# Fitting a nanobody to adenosylcobinamide kinase

A proline sits in a surface helix of bacterial adenosylcobinamide kinase, offering a small nonpolar ring to anything that docks there. Around it lie leucines and alanines, with glutamates and a short polar loop nearby. We follow a nanobody through rounds of mutation against this site. All the structures and binding changes come from a computational model, and none has been measured.

Target sequence: MGFVFVTGGARSGKSELAVRLGRESGSAVTFIATATAGDAEMEERIRGHRSGRPEHWSTVDAPLALLPAIAAVSTHDFLIVDCLTLWVSNLLESGQSAGEIRALAEGTADELARRRGVVVTNEVGLGIVPANELARTFRDVLGAVNSTFAARAERSLLMVAGRTVELKQA

Starting nanobody: EVQLVESGGGQVETGGSLRLSCQASGSTSGINIMAWFRQRPGKEREFVATIMIRTGVATYGSSVKGRFTISRDNAKSTVYLQMNSLKPEDTAVYYCYAHRKTKQSWGQGTQVTVSS

Structure prediction before any mutation:
Amino acid sequence: MGFVFVTGGARSGKSELAVRLGRESGSAVTFIATATAGDAEMEERIRGHRSGRPEHWSTVDAPLALLPAIAAVSTHDFLIVDCLTLWVSNLLESGQSAGEIRALAEGTADELARRRGVVVTNEVGLGIVPANELARTFRDVLGAVNSTFAARAERSLLMVAGRTVELKQA
Amino acid sequence: EVQLVESGGGQVETGGSLRLSCQASGSTSGINIMAWFRQRPGKEREFVATIMIRTGVATYGSSVKGRFTISRDNAKSTVYLQMNSLKPEDTAVYYCYAHRKTKQSWGQGTQVTVSS
């Protein structure tokens, strides 16, 4: 029981690793997508992620309601959550406060920890501080959400250029 | 602690409509999301619809999109599920769900039966 936390930059191989873990799980797989058809960048990610997974897997679209979507799935399934990055973006765009998002993230990570699965996200905070407040808020909130999930994960992996580094508790 | 009470279930003919209600009581301050799930005969529990309580933004399961509408009345701590164009496949026990802070709460369910 437990999940793998996978973080990294864009085009790092995170989604491919998540799909591979699903195939290797030996279980029925449910893919939970947080993407919307909201912008060109999001649409490109949707196209890439969906095209790489087996057609027989169950798919749930949960751009906001990630916790209820996870809660509805059989505990025998292997879950793929792709991704926290878009989930936080969607919540901020819908008007949720940082505090509300953190509370949702805590409950969601606790639920996922009782399951088998993988969650995909982007690493943030390694670059320069953004010039505008909305971008800073997104970076700060996603960073906090990532830490929440990593703290409850069985394993944490950083993907760089298709390779992995396992992250250990500090 | 949050308690959830569903109502409005019953029997209806194919093509008919029903409206479910879920009233939250107890420590309802801080509920950020409420949802409806259902368990069809012989199936696992599945997501139907959710609503972000403060903003009213809703999301729907694919099998009900366009036919069901979730709404809320924050003054009454109540959410509704308007179910239109009902099909026999919508026959299920419908459960209310709420998330408050880090805790999840479930109702006991209400039966909806759609006859041919």

Numbering runs sequentially along each chain, with no antibody scheme. The proline is the target's Pro68, covered at the start by the nanobody's Ile33, Phe37, Phe47 and Tyr97. Each round is compared with the parent, meaning the best design so far.

## Round 1: T59V

The predicted effect of T59V is negative. In the parent, Thr59 of CDR2 rests against the target's Pro63, but the variant has no reliable docked position. Valine is nearly the same shape as threonine, with a methyl replacing the hydroxyl, so the old contact doesn't explain the loss.

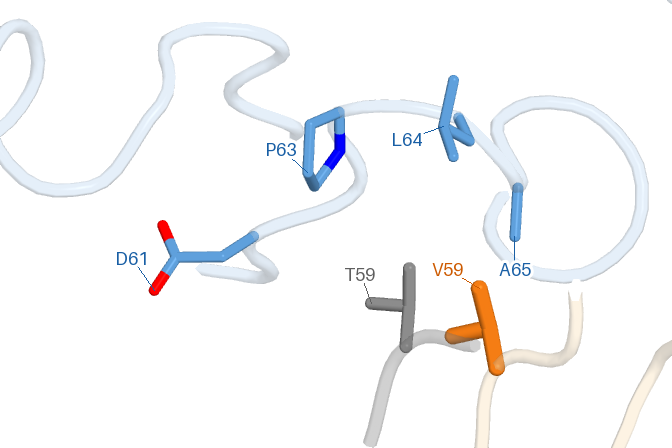
T59V near the target's Pro63 and Leu64, with the old side chain in gray, the new one in orange and target residues in blue. These views use one predicted model apiece and draw its polar contacts as dashes; only those that persist from model to model count as bonds in the text.

## Round 2: I33R

I33R scores far below the parent. Ile33, in CDR1, lies against the target's Ala65 and Pro68, and with arginine there the model cannot place the nanobody confidently. A long, charged side chain is probably a poor match for that nonpolar surface.

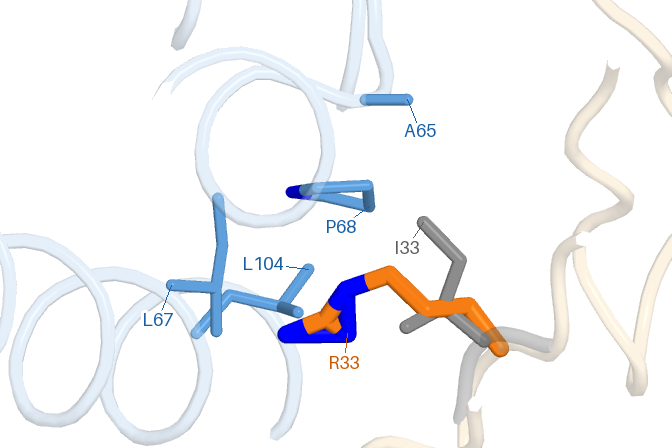
I33R, overlaid on the parent's pose, beside the target's Ala65, Pro68 and Leu104.

## Round 3: R54D + H99V

With R54D + H99V, the nanobody is less likely to bind, by the model. Arg54 of CDR2 forms a salt bridge with the target's Glu100 and a hydrogen bond to its Gly95 backbone, while His99 of CDR3 touches the target's Leu67 and Leu104.

The variant's pose is uncertain. Aspartate would bring a negative charge toward the glutamate, and valine may be too short for the leucines, but either mutation could be responsible.

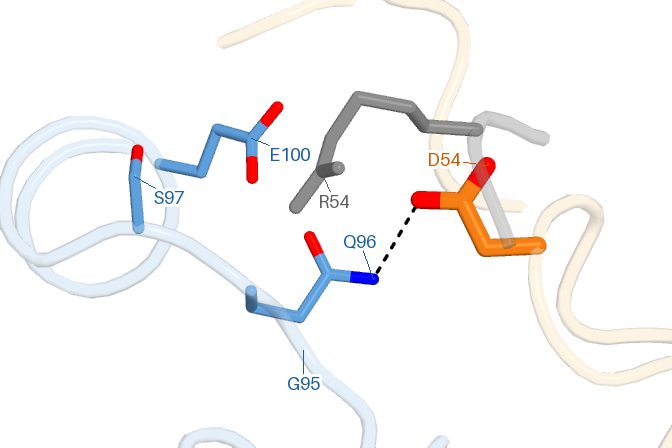
R54D with the target's Gly95, Gln96 and Glu100.

## Round 4: H99M

H99M is expected to hurt. Histidine's contacts with the target's Leu67 and Leu104 give way to a complex with no dependable pose. Methionine would normally suit leucine neighbors, so greasiness alone seems insufficient here, and the shape of a ring may matter.

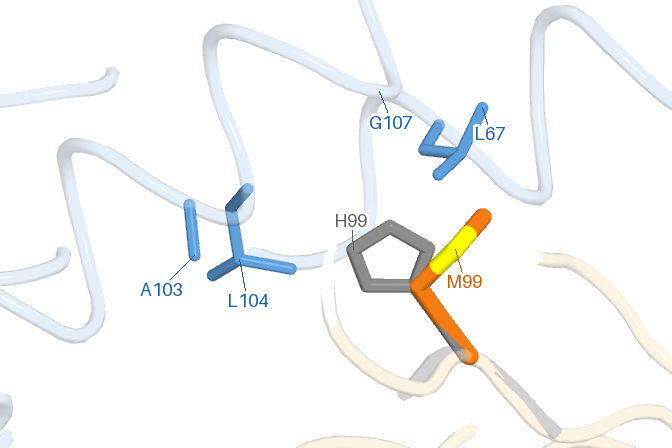
H99M, superimposed on the parent's pose, near the target's Leu67 and Leu104.

## Round 5: N32D + R54Q

Together, N32D + R54Q score below the parent. Asn32 of CDR1 touches the target's Leu104, and Arg54 pairs with its Glu100. No convincing pose emerges for the variant. Glutamine cannot form the salt bridge, and aspartate adds negative charge to a region that already has some. Both are plausible costs, and this round cannot separate them.

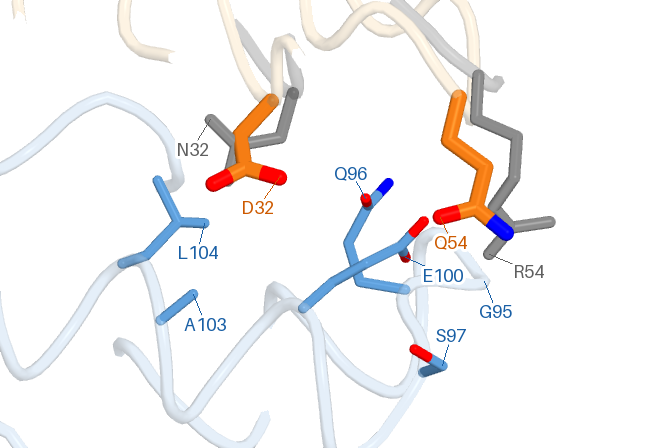
N32D + R54Q, laid over the parent's pose, with the target's Gly95, Glu100 and Leu104.

## Round 6: H99F + K103R

For H99F + K103R, the predicted effect is positive. Phe99 keeps histidine's contacts with the target's Leu67 and Leu104 and extends to its Ala103 and Gly107. Those small residues plausibly leave room for a flat ring to settle against the helix. The nanobody's Asn32 also gains a hydrogen bond to the target's Glu100 backbone.

Neither lysine nor arginine at nanobody position 103 touches the target consistently. The contacts point toward Phe99, but the gain belongs to the pair, and both mutations enter the new parent.

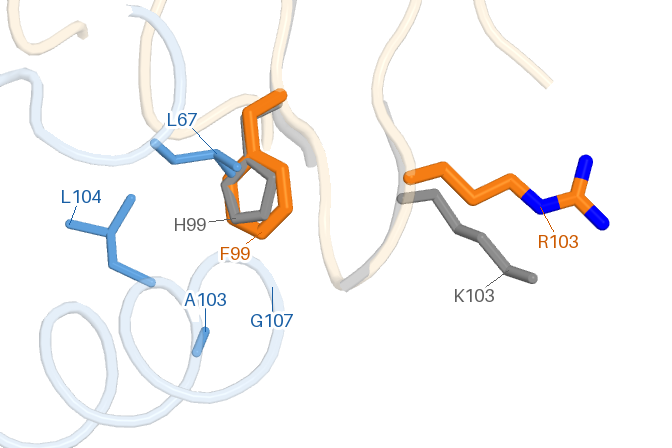
H99F + K103R, with the target's Leu67, Ala103, Leu104 and Gly107.

## Round 7: I33R + T55N

I33R + T55N makes binding far less likely, by the model. In this parent, Ile33 contacts the target's Pro68 and Leu104, while Thr55 of CDR2 leans on its Gly95 and hydrogen-bonds to its Gln96. The variant cannot be docked with confidence. I33R was already costly alone in round 2, so it could account for this result without any contribution from T55N.

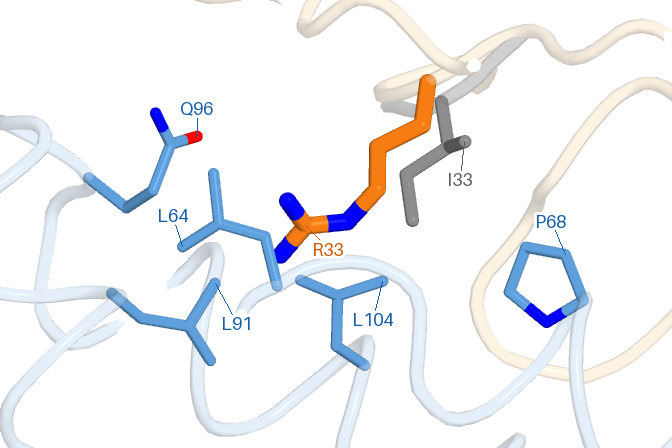
I33R, placed on the parent's pose, near the target's Pro68, Leu91 and Leu104.

## Round 8: T55N + F99H

The model expects T55N + F99H to hurt a great deal. Again the pose is unreliable. Returning to histidine probably gives up Phe99's reach to the target's Ala103 and Gly107, and asparagine may not reproduce Thr55's hydrogen bond to the target's Gln96. T55N is never tried alone, so its share remains unknown.

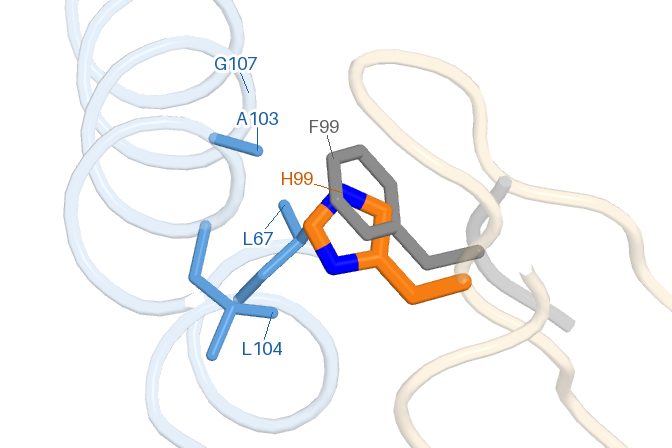
F99H among the target's Leu67, Ala103, Leu104 and Gly107.

## Round 9: T55F

T55F has a large negative predicted effect. Threonine fits against the target's Gly95 and Gln96, whereas the phenylalanine variant finds no clear placement. The ring is much bulkier and has no hydroxyl for the hydrogen bond, which suggests that this loop prefers a small, polar partner.

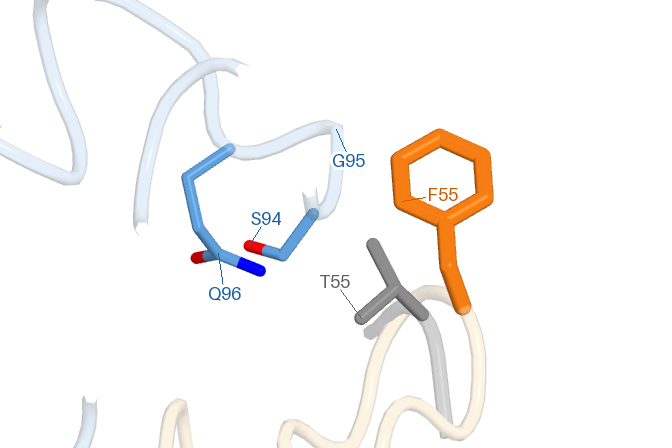
T55F beside the target's Ser94, Gly95 and Gln96.

## Round 10: F99M

F99M scores below the parent. Methionine still touches the target's Leu67 and Leu104, but loses Ala103 and Gly107. The nanobody's Thr102 picks up the glycine, while its Asn32 loses the hydrogen bond to the target's Glu100 backbone. With Arg103 unchanged in the nanobody, this comparison shows that Phe99 matters in its own right, probably because a ring covers more of the patch than a flexible chain.

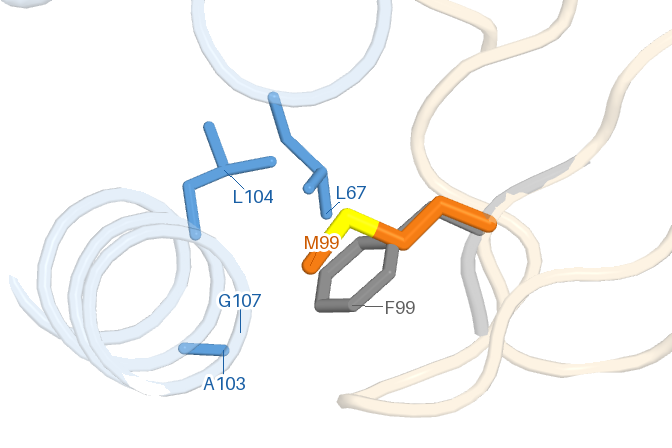
F99M facing the target's Leu67, Ala103, Leu104 and Gly107.

## Round 11: N32V

N32V is expected to help. Valine gives up asparagine's hydrogen bond to the target's Glu100 backbone, but presses against that glutamate and keeps the Leu104 contact. The nanobody's Thr50 also reaches the target's Pro68. A branched, nonpolar group against the leucine and the glutamate's carbon chain seems to be worth more than the lost bond. N32V is carried forward.

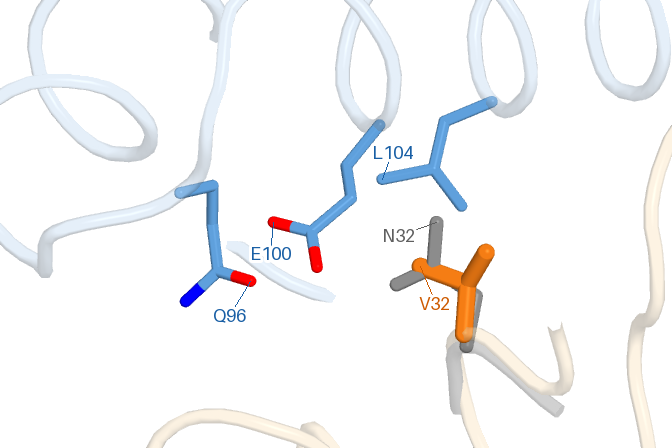
N32V next to the target's Gln96, Glu100 and Leu104.

## Round 12: V32S

With V32S, the design falls far below its parent in the model's scoring. Where valine meets the target's Glu100 and Leu104, serine only grazes the leucine, and the contact between the nanobody's Thr50 and the target's Pro68 disappears. Serine is smaller than both valine and asparagine, so it probably leaves this space underfilled.

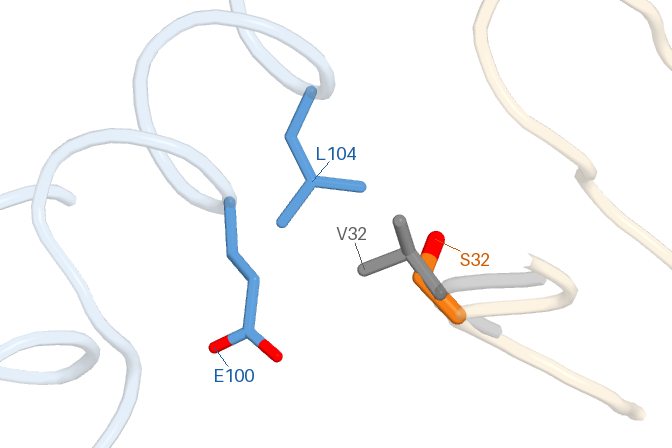
V32S with the target's Glu100 and Leu104.

## Round 13: F99Q

The predicted effect of F99Q is strongly negative. Glutamine holds on to the target's Leu67 but loses Ala103, Leu104 and Gly107, probably because a flexible amide is a poor cover for nonpolar surface.

The rest of the interface shifts too. The nanobody's Val32 leaves the target's Glu100, and its Ile33 and Thr50 leave Pro68. New contacts with the target's Pro63, Ala65 and Ser94 backbone apparently fail to compensate.

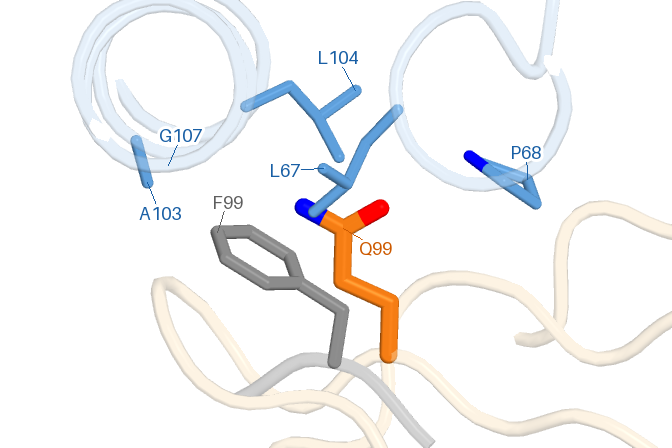
F99Q near the target's Leu67, Pro68, Leu104 and Gly107.

## Round 14: M52F

By the model, M52F makes the nanobody far more likely to bind. In the parent, Met52 of CDR2 touches only the target's Gln96. Phenylalanine keeps that contact and reaches Leu64 and Leu91, apparently filling a nonpolar space that methionine leaves open.

Elsewhere, the nanobody's Phe37 gains the target's Ala71 and its Thr55 nestles against Gln96, although its Thr50 slips off Pro68. This variant becomes the parent.

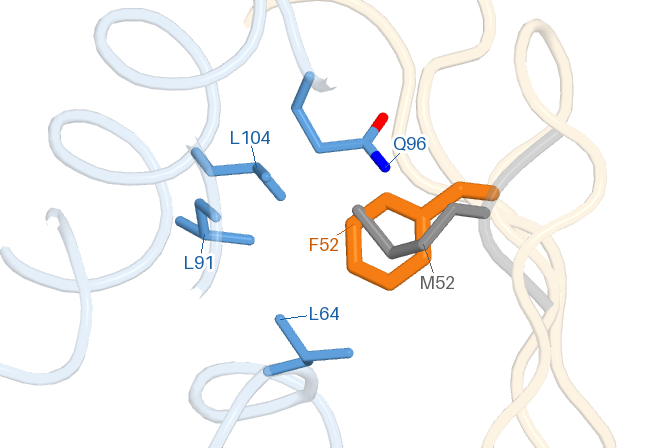
M52F among the target's Leu64, Leu91, Gln96 and Leu104.

## Round 15: I33Y + Q104K

I33Y + Q104K is expected to hurt badly. Tyr33 keeps the target's Pro68 and adds its Leu104. In CDR3, the nanobody's Gln104 touches the target's Leu67 and hydrogen-bonds to its Glu111. Lysine forms a salt bridge with that glutamate, but loses the leucine and comes close to the target's positively charged Arg114. The nanobody's Thr55 also stops packing against the target's Gln96.

Repulsion may offset the salt bridge, or the bulky tyrosine may shift the fit. Neither mutation is tested alone, and the parent stays.

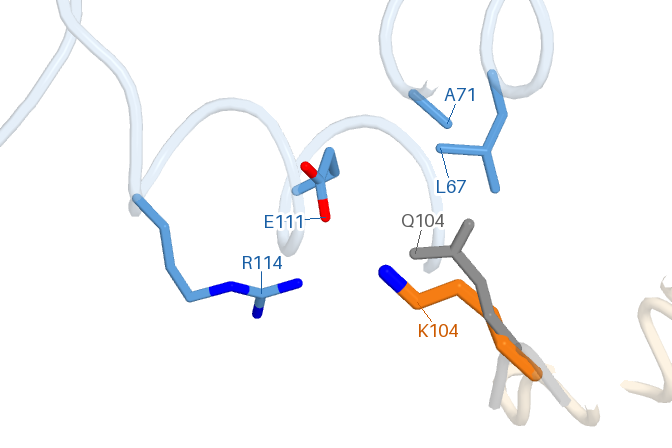
Q104K with the target's Leu67, Glu111 and Arg114.

## The final design

The best design is the one from round 14, carrying N32V + M52F + H99F + K103R. It scores far above the starting nanobody, and its predicted interface is a confident one.

Final nanobody: EVQLVESGGGQVETGGSLRLSCQASGSTSGIVIMAWFRQRPGKEREFVATIFIRTGVATYGSSVKGRFTISRDNAKSTVYLQMNSLKPEDTAVYYCYAFRKTRQSWGQGTQVTVSS

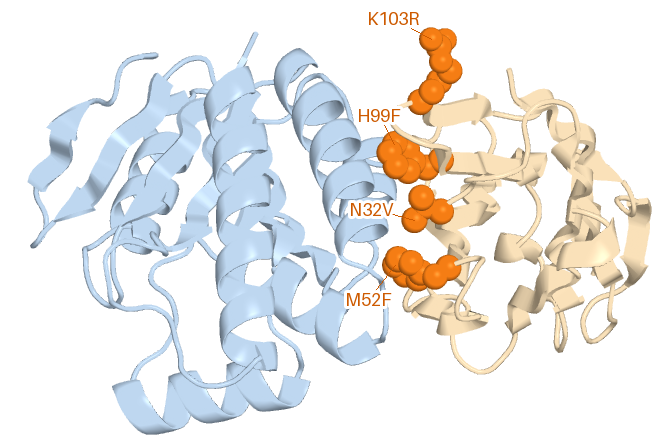
The whole final complex, with the target in pale blue, the nanobody in pale orange and the mutated side chains as orange spheres.

## What this target wants

The predictions favor well-fitted nonpolar side chains against the target's leucines. Phenylalanine at nanobody position 52 reaches Leu64 and Leu91, and another at 99 spans Leu67, Ala103, Leu104 and Gly107. Methionine does less well at both. Position 32 favors compact, branched valine against the target's Leu104, while the nanobody's Ile33, Phe37 and Phe47 cover the target's Pro68.

Around that core, the favored design keeps its polar partners: Arg54 for the target's Glu100 and Gly95, Thr55 for its Gln96, and Gln104 for its Glu111. Arg54 and Gln104 are changed only alongside other mutations, so the case for them is less direct.

The model disfavors arginine at nanobody position 33, serine at 32, phenylalanine at 55, valine at 59 and glutamine at 99. A positive charge aimed at the target's Glu111 also calls for caution, since Arg114 is close by. Aromatic rings are predicted to pay off where they meet the target's leucines with room to fit, while its polar loop appears to suit a small hydrogen-bonding side chain.